The target was a HicA family toxin from a type II toxin-antitoxin system, with the sequence: MVYANFDDREIMKALRSMRYQPVGREGSHVKPRYEHPESDEVRVVSVPPTDSDQISQDTYRSIADQCGADDFEAWCEWIDEHR

The starting design was a minibinder of 94 residues: SKKKLKKLVKKYLKYGVKDFKDIIKNTKSKKVKKNSKIMLKLVKKVLKNPSKDIKLPSEEFRNSMYDEDGDKSIGTYAEFVADSAKDLIKEYNN

The site on the toxin comprised helical residues D8, R9, M12 and R16, strand residue E35, and loop residues R19 to R25, G27 to V30, P32, P49 and D51. It thus mixed charged side chains, many of them arginines, with nonpolar ones. Every structure and binding outcome described here was predicted by computation, and none was measured.

The first variant, Y12F+T76Q+D83L, had lower predicted affinity than the starting design. It removed a hydroxyl from binder helix 1, while in helix 4 it lengthened a polar side chain and replaced an acid. Neither design could be placed reliably on the toxin, so no contacts explained the difference.

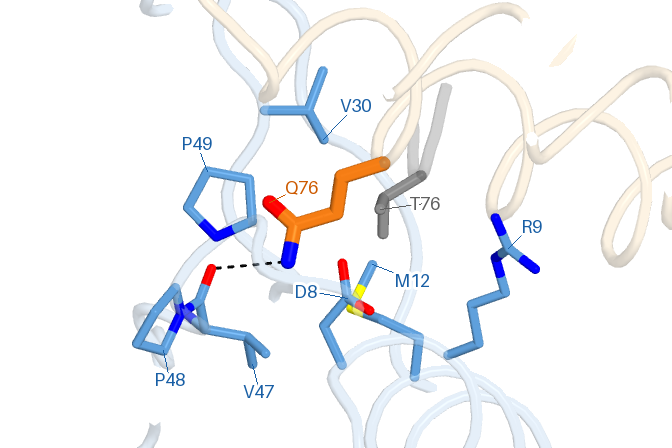
Binder mutation T76Q, with the old side chain in gray, the new one in orange, and target residues including D8, M12 and V30 in blue. The close-ups each come from a single predicted structure, whose polar contacts are dashed; the description keeps to bonds found in a majority of the models.

Predicted affinity was also lower for L8F+Y12R+Y66V. Helix 1 gained a phenylalanine and a positive charge, and a loop lost its tyrosine, without any definite binding mode emerging.

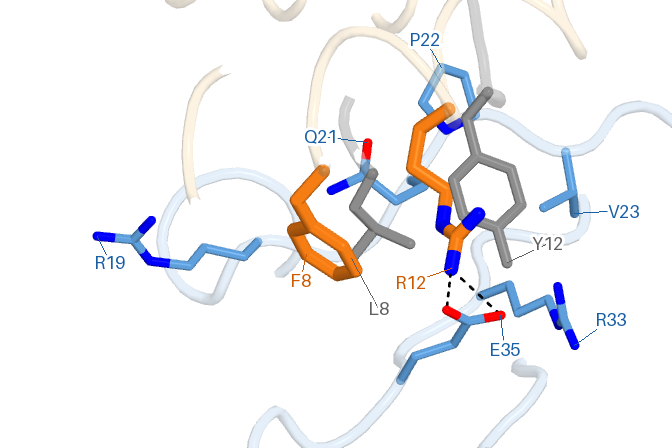
Y12R and L8F, with target R19, Q21, R33 and E35.

L8Y+Y15W+S73N lowered predicted affinity as well. It put bulkier side chains on helix 1 and an amide in place of a small serine on helix 4, and the binder's position remained uncertain.

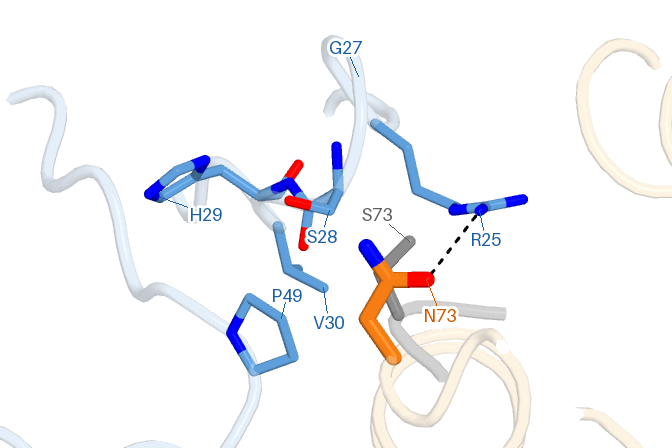
S73N, with target R25, G27, S28 and H29.

With Y12H+D19N+S73E, predicted affinity again fell below that of the start. The variant shrank an aromatic ring and in effect moved a negative charge from helix 1 to helix 4, but gave no dependable contacts to interpret.

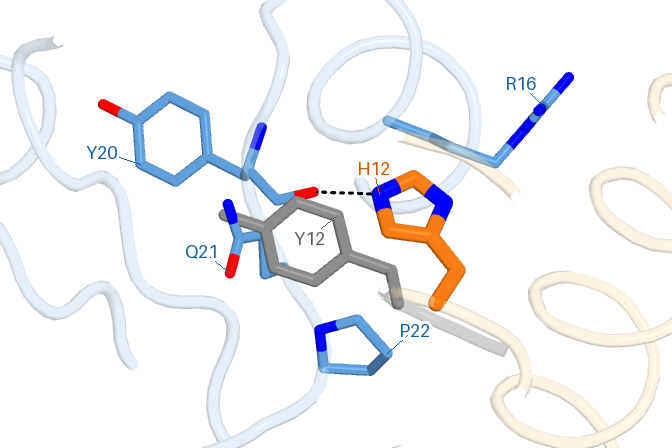
Y12H, with the old binder laid onto the new pose beside target R16, Y20, Q21 and P22.

L5D+Y15W+I74W gave lower predicted affinity. Aspartate generally suits a helix less well than leucine, and tryptophans need room, but the modelled complex was too uncertain to support either explanation.

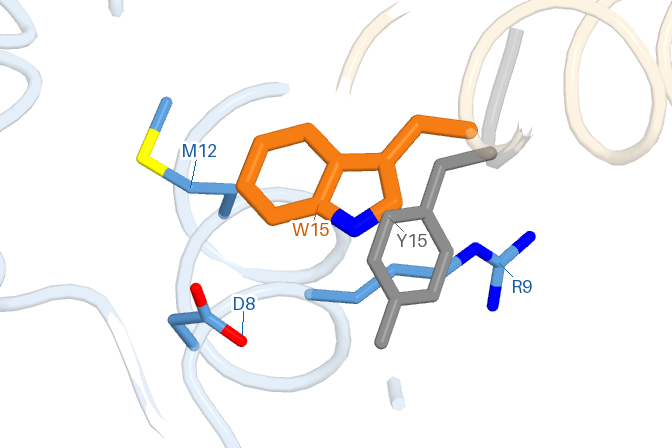
Y15W, with the old binder laid onto the new pose beside target D8, R9 and M12.

For Y12E+V81I+D83T, the prediction was likewise lower affinity. An acid replaced the tyrosine in helix 1, while helix 4 gained a methylene and lost a charge, leaving the interface still unresolved.

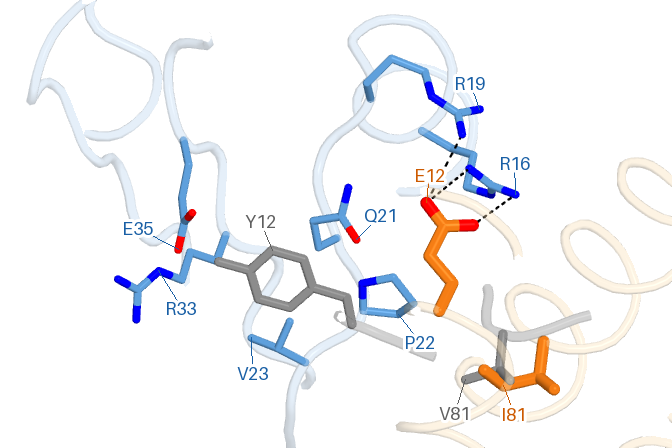
Y12E and V81I, with target Q21, P22, R33 and E35.

Y12H+Y77L+F80M was lower in predicted affinity too. All three mutations reduced the binder's aromatic surface, although without a trustworthy placement this could not be tied to any contact.

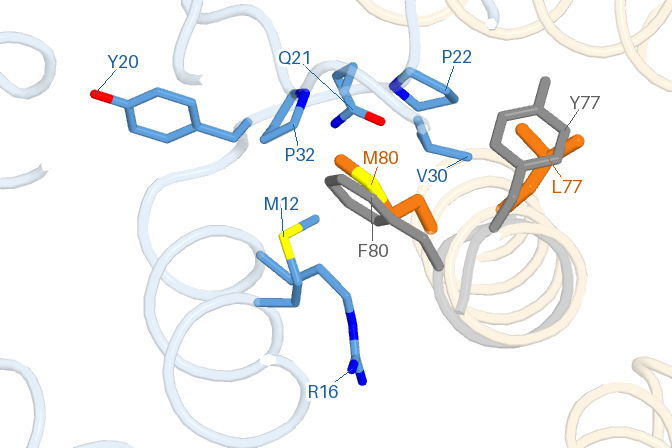
F80M and Y77L, with target M12, Y20, P22 and V30.

Affinity was predicted to be lower for I74F+E79L+F80L. These mutations rearranged the nonpolar side chains of helix 4 and removed an acid without settling the binder's orientation, and the starting design remained the current lead.

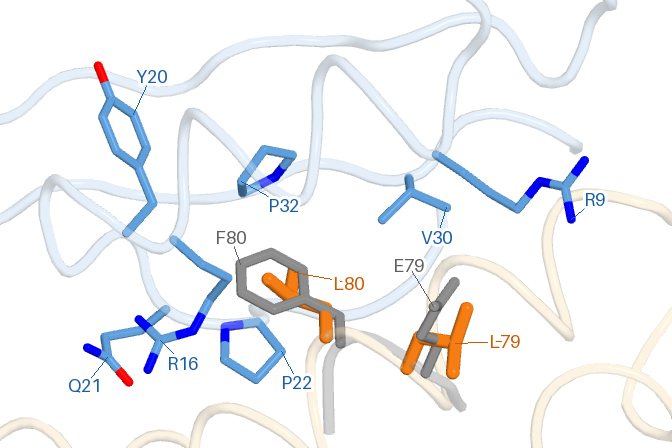
F80L and E79L, with target R9, R16, Y20 and P22.

D19N+Y66Q had far higher predicted affinity and became the current lead. The binder now adopted a well-defined position, in which N19 on helix 1 formed a hydrogen bond to the backbone of target V23, whereas loop residue Q66 made no lasting contact. Asparagine can donate a hydrogen bond where aspartate normally cannot, which may have helped to fix the helix against the target loop. The mutations were not separated, however, and D19N had not sufficed alongside Y12H and S73E.

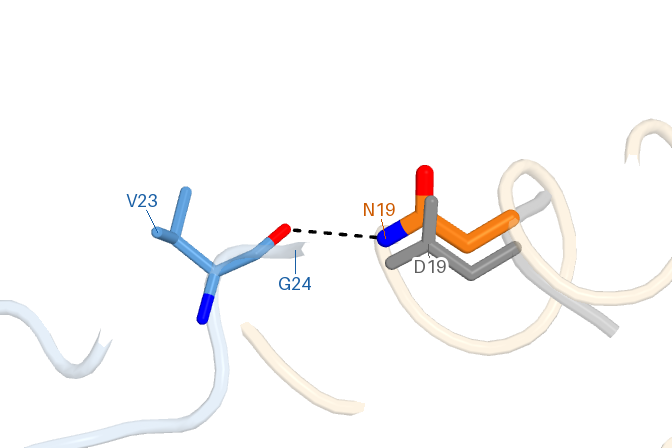
D19N, with target V23 and G24.

On this new background, R62Q+Y77L made predicted affinity far lower. Binder Y77, in helix 4, had rested against target P22, G24, R25 and V30, and binder R62, in helix 3, had lain against target R9 despite their shared charge. The variant could no longer be placed reliably. Any relief of repulsion was apparently outweighed, perhaps because leucine could not cover the loop as a tyrosine ring did.

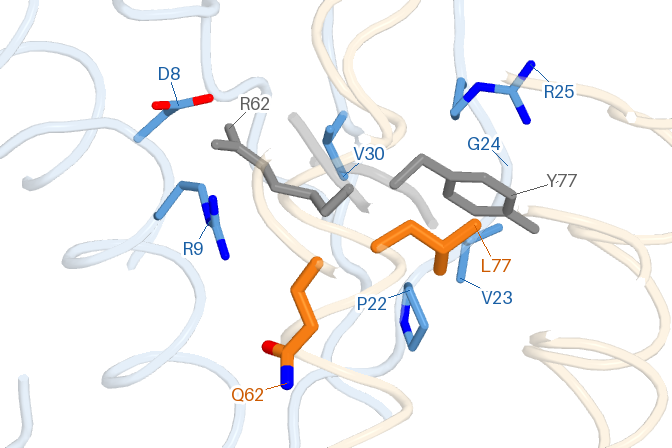
Y77L and R62Q, with target R9, P22, R25 and V30.

Y12F+S73I+T76S had lower predicted affinity than the current lead. Binder Y12 had hydrogen-bonded to target R33 and E35; phenylalanine, lacking the hydroxyl, kept only the contact with target Q21 and P22. Binder S73 had hydrogen-bonded to target R25 and the G27 backbone, and isoleucine exchanged these bonds for broader packing. Binder S76 lost the bond that threonine had made to target D8. Elsewhere, binder D71 lost its salt bridge to target R25, while binder E91 gained one to target R19. The added packing seemed not to repay the lost polar interactions.

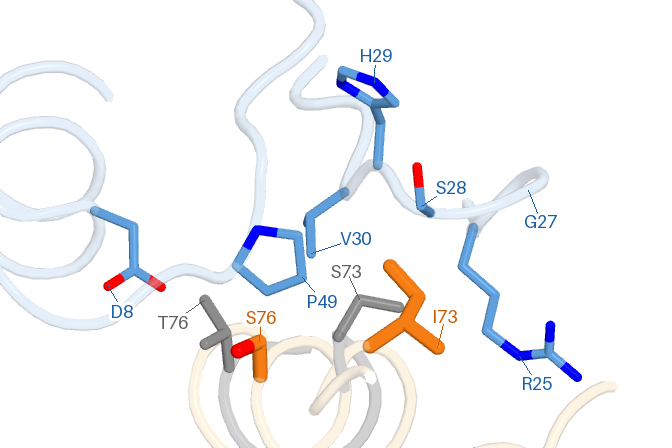
S73I and T76S, with target D8, R25, G27 and S28.

Predicted affinity was much lower with K11V+N19I+I74E. Binder K11 gave up its salt bridge to target E35, and isoleucine at binder position 19 lay along target P22 to G24 without the backbone hydrogen bond. New salt bridges, including that of binder E74 with target R25, did not compensate. The polar anchors of helix 1 may therefore have mattered more than an added charge pair.

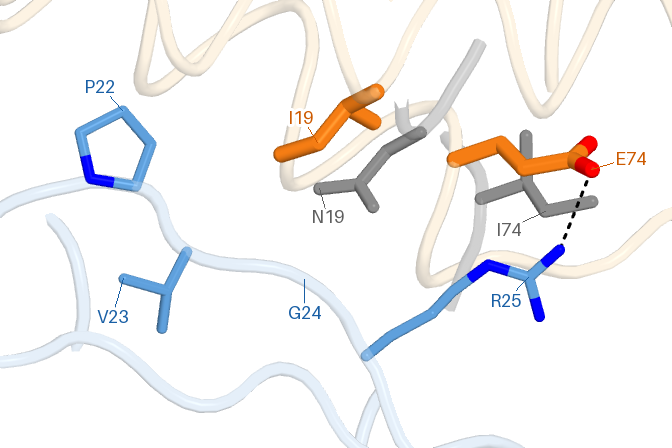
N19I and I74E, with target P22, V23, G24 and R25.

V9I+Y12H+S73E also gave far lower predicted affinity, and the defined binding mode disappeared. Binder V9 had only grazed target Q21, whereas binder Y12 and S73 had both supplied hydrogen bonds, making their replacement the likelier cause. The same pair of mutations had accompanied D19N earlier and might have masked a benefit there.

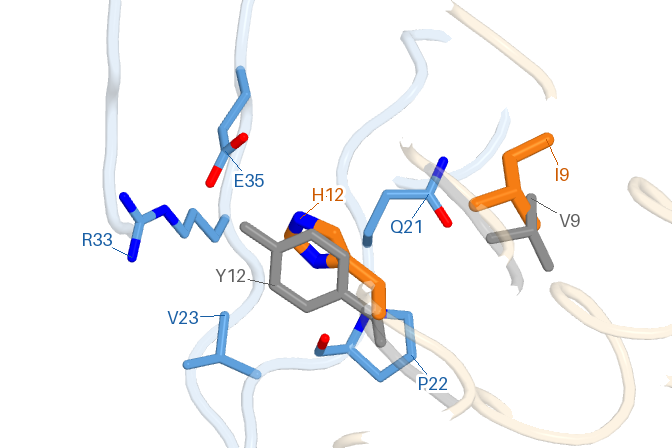
Y12H and V9I, with target Q21, P22, R33 and E35.

For K11Y+R62E, predicted affinity was lower. Tyrosine made no persistent contact where binder K11 had paired with target E35. Glutamate at binder position 62 might have been expected to attract target R9, yet it scarcely reached the residue against which the longer arginine had rested. A complementary charge was apparently of little use without suitable geometry.

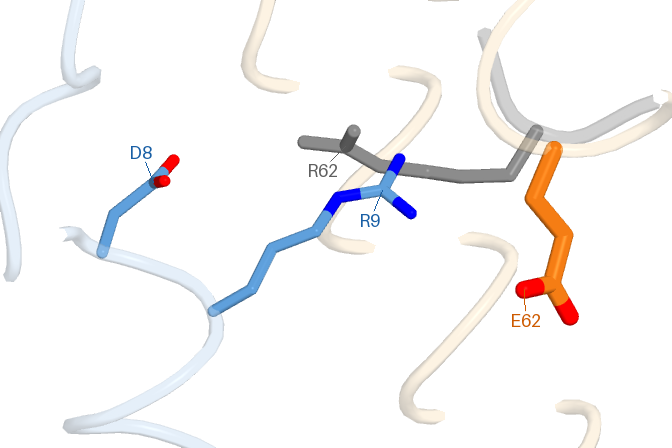
R62E, with target D8 and R9.

Q66Y+G70A+T76S showed higher predicted affinity and was carried forward. Neither loop position, 66 or 70, engaged the target steadily before or after. Binder S76 this time kept the hydrogen bond to target D8 while shedding threonine's contacts with target M12 and V30, and the backbone of binder E59 gained a hydrogen bond to target R9. These changes did not clearly explain the gain, though alanine may have stiffened the loop. Because the interface survived the return of Y66, D19N appeared the more probable source of the earlier improvement.

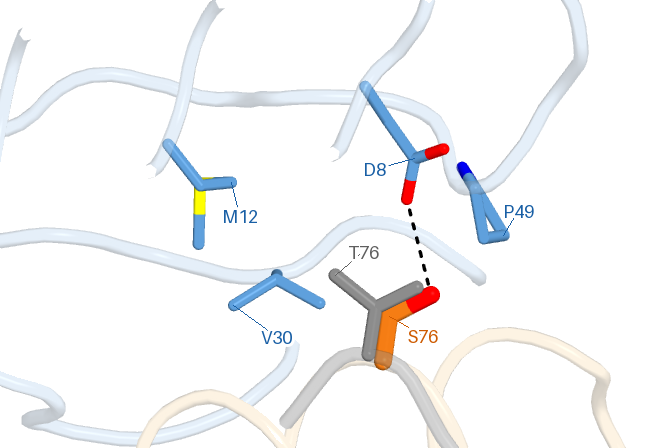
T76S, with target D8, M12, V30 and P49.

N19Q+R62Y was far lower in predicted affinity than the current lead. Glutamine, longer by a methylene, touched target G24 and no longer bonded to the V23 backbone, suggesting that reach mattered as well as the amide. Binder R62 had by now formed a salt bridge to target D8, which tyrosine could not replace. New contacts, among them a salt bridge from binder E79 to target K13, were not enough.

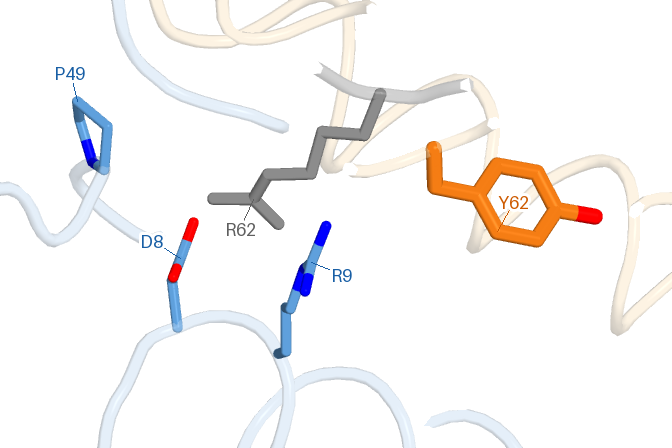
R62Y, with target D8, R9 and P49.

Y77R+E79D+D87H lowered predicted affinity sharply and left the binder's position uncertain. In helix 4, E79 and D87 had formed salt bridges to target R9 and R16, respectively. The variant shortened the first acid, removed the second, and put a positive charge where binder Y77 had met target R25. Each change was plausibly ill suited to this arginine-rich surface.

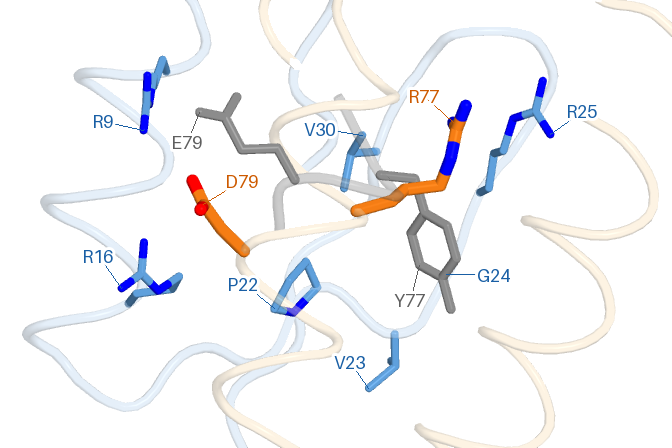
Y77R and E79D, with target R9, R16, P22 and R25.

With E59Q+V81F+D83G, predicted affinity was higher, and the variant became the current lead. Binder Q59, in helix 3, both hydrogen-bonded to target R9 and lay against it, where glutamate had offered only a backbone bond. Binder F81 met target P22 as valine had, but with a ring, which often stacks well on proline. Binder G83 largely gave up aspartate's contact with target R16. The contacts of helix 1 also shifted, with K11 bonding to target Q21 and Y12 to the backbone of target R19. No single mutation could be credited.

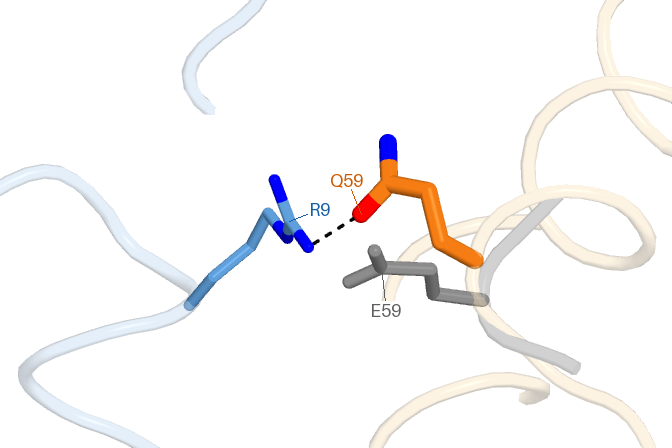
E59Q, with target R9.

I23Y+D87Q had far lower predicted affinity and no reliable binding mode. Binder I23 had only brushed target R25, while binder D87 had formed the salt bridge to target R16. Both variants that removed this acid lost their defined placement, which suggested that the bridge mattered, although here the bulky tyrosine in helix 1 could also have been responsible.

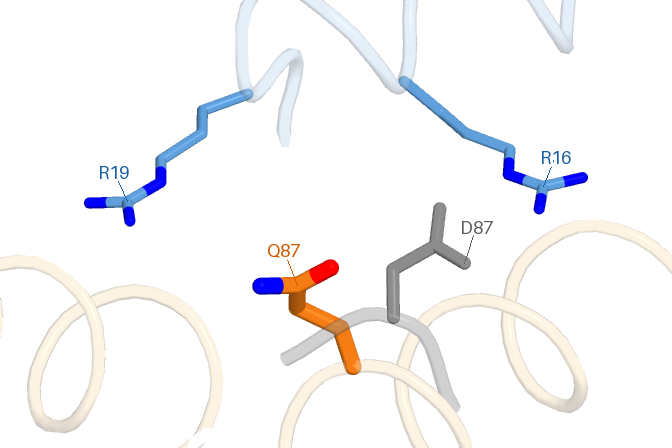
D87Q, with the variant laid onto the earlier design's pose beside target R16 and R19.

The best design overall was the one produced by E59Q+V81F+D83G. It differed from the start by D19N+E59Q+G70A+T76S+V81F+D83G, and had far higher predicted affinity and a confidently modelled interface. Its sequence was: SKKKLKKLVKKYLKYGVKNFKDIIKNTKSKKVKKNSKIMLKLVKKVLKNPSKDIKLPSQEFRNSMYDEDADKSIGSYAEFFAGSAKDLIKEYNN

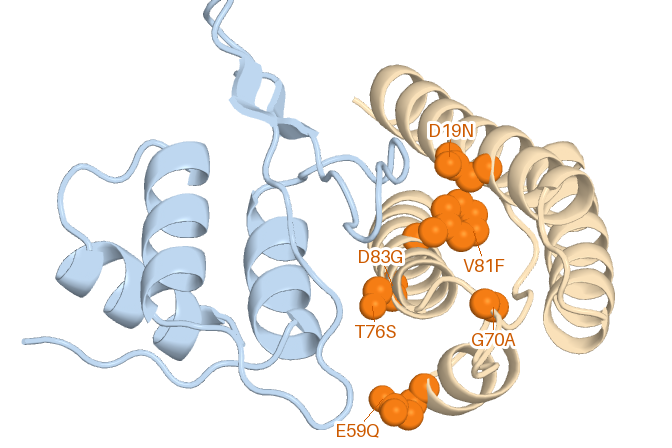
The final complex, with the target in pale blue, the binder in pale orange, and side chains that differ from the start as orange spheres.

Taken together, the predictions favored an aromatic cluster around target P22, supplied by binder Y12, Y15, Y77, F80 and F81. Beside it they favored short hydrogen-bonding side chains: asparagine at binder position 19 for the target V23 backbone, serine at 73 for target R25, and a small hydroxyl at 76 for target D8. Binder acids D71, E79, D87 and E91 paired with target R25, R9, R16 and R19, respectively, while binder K11 and R62 paired with target E35 and D8, and neutral binder Q59 bonded to target R9.

Although mutations were only ever assessed in combination, the predictions disfavored replacing binder Y12 or Y77, putting a longer or nonpolar side chain at binder position 19 or 73, and removing the charge from binder K11, R62 or D87. Extra packing or a new salt bridge did not generally make up for the loss of these contacts.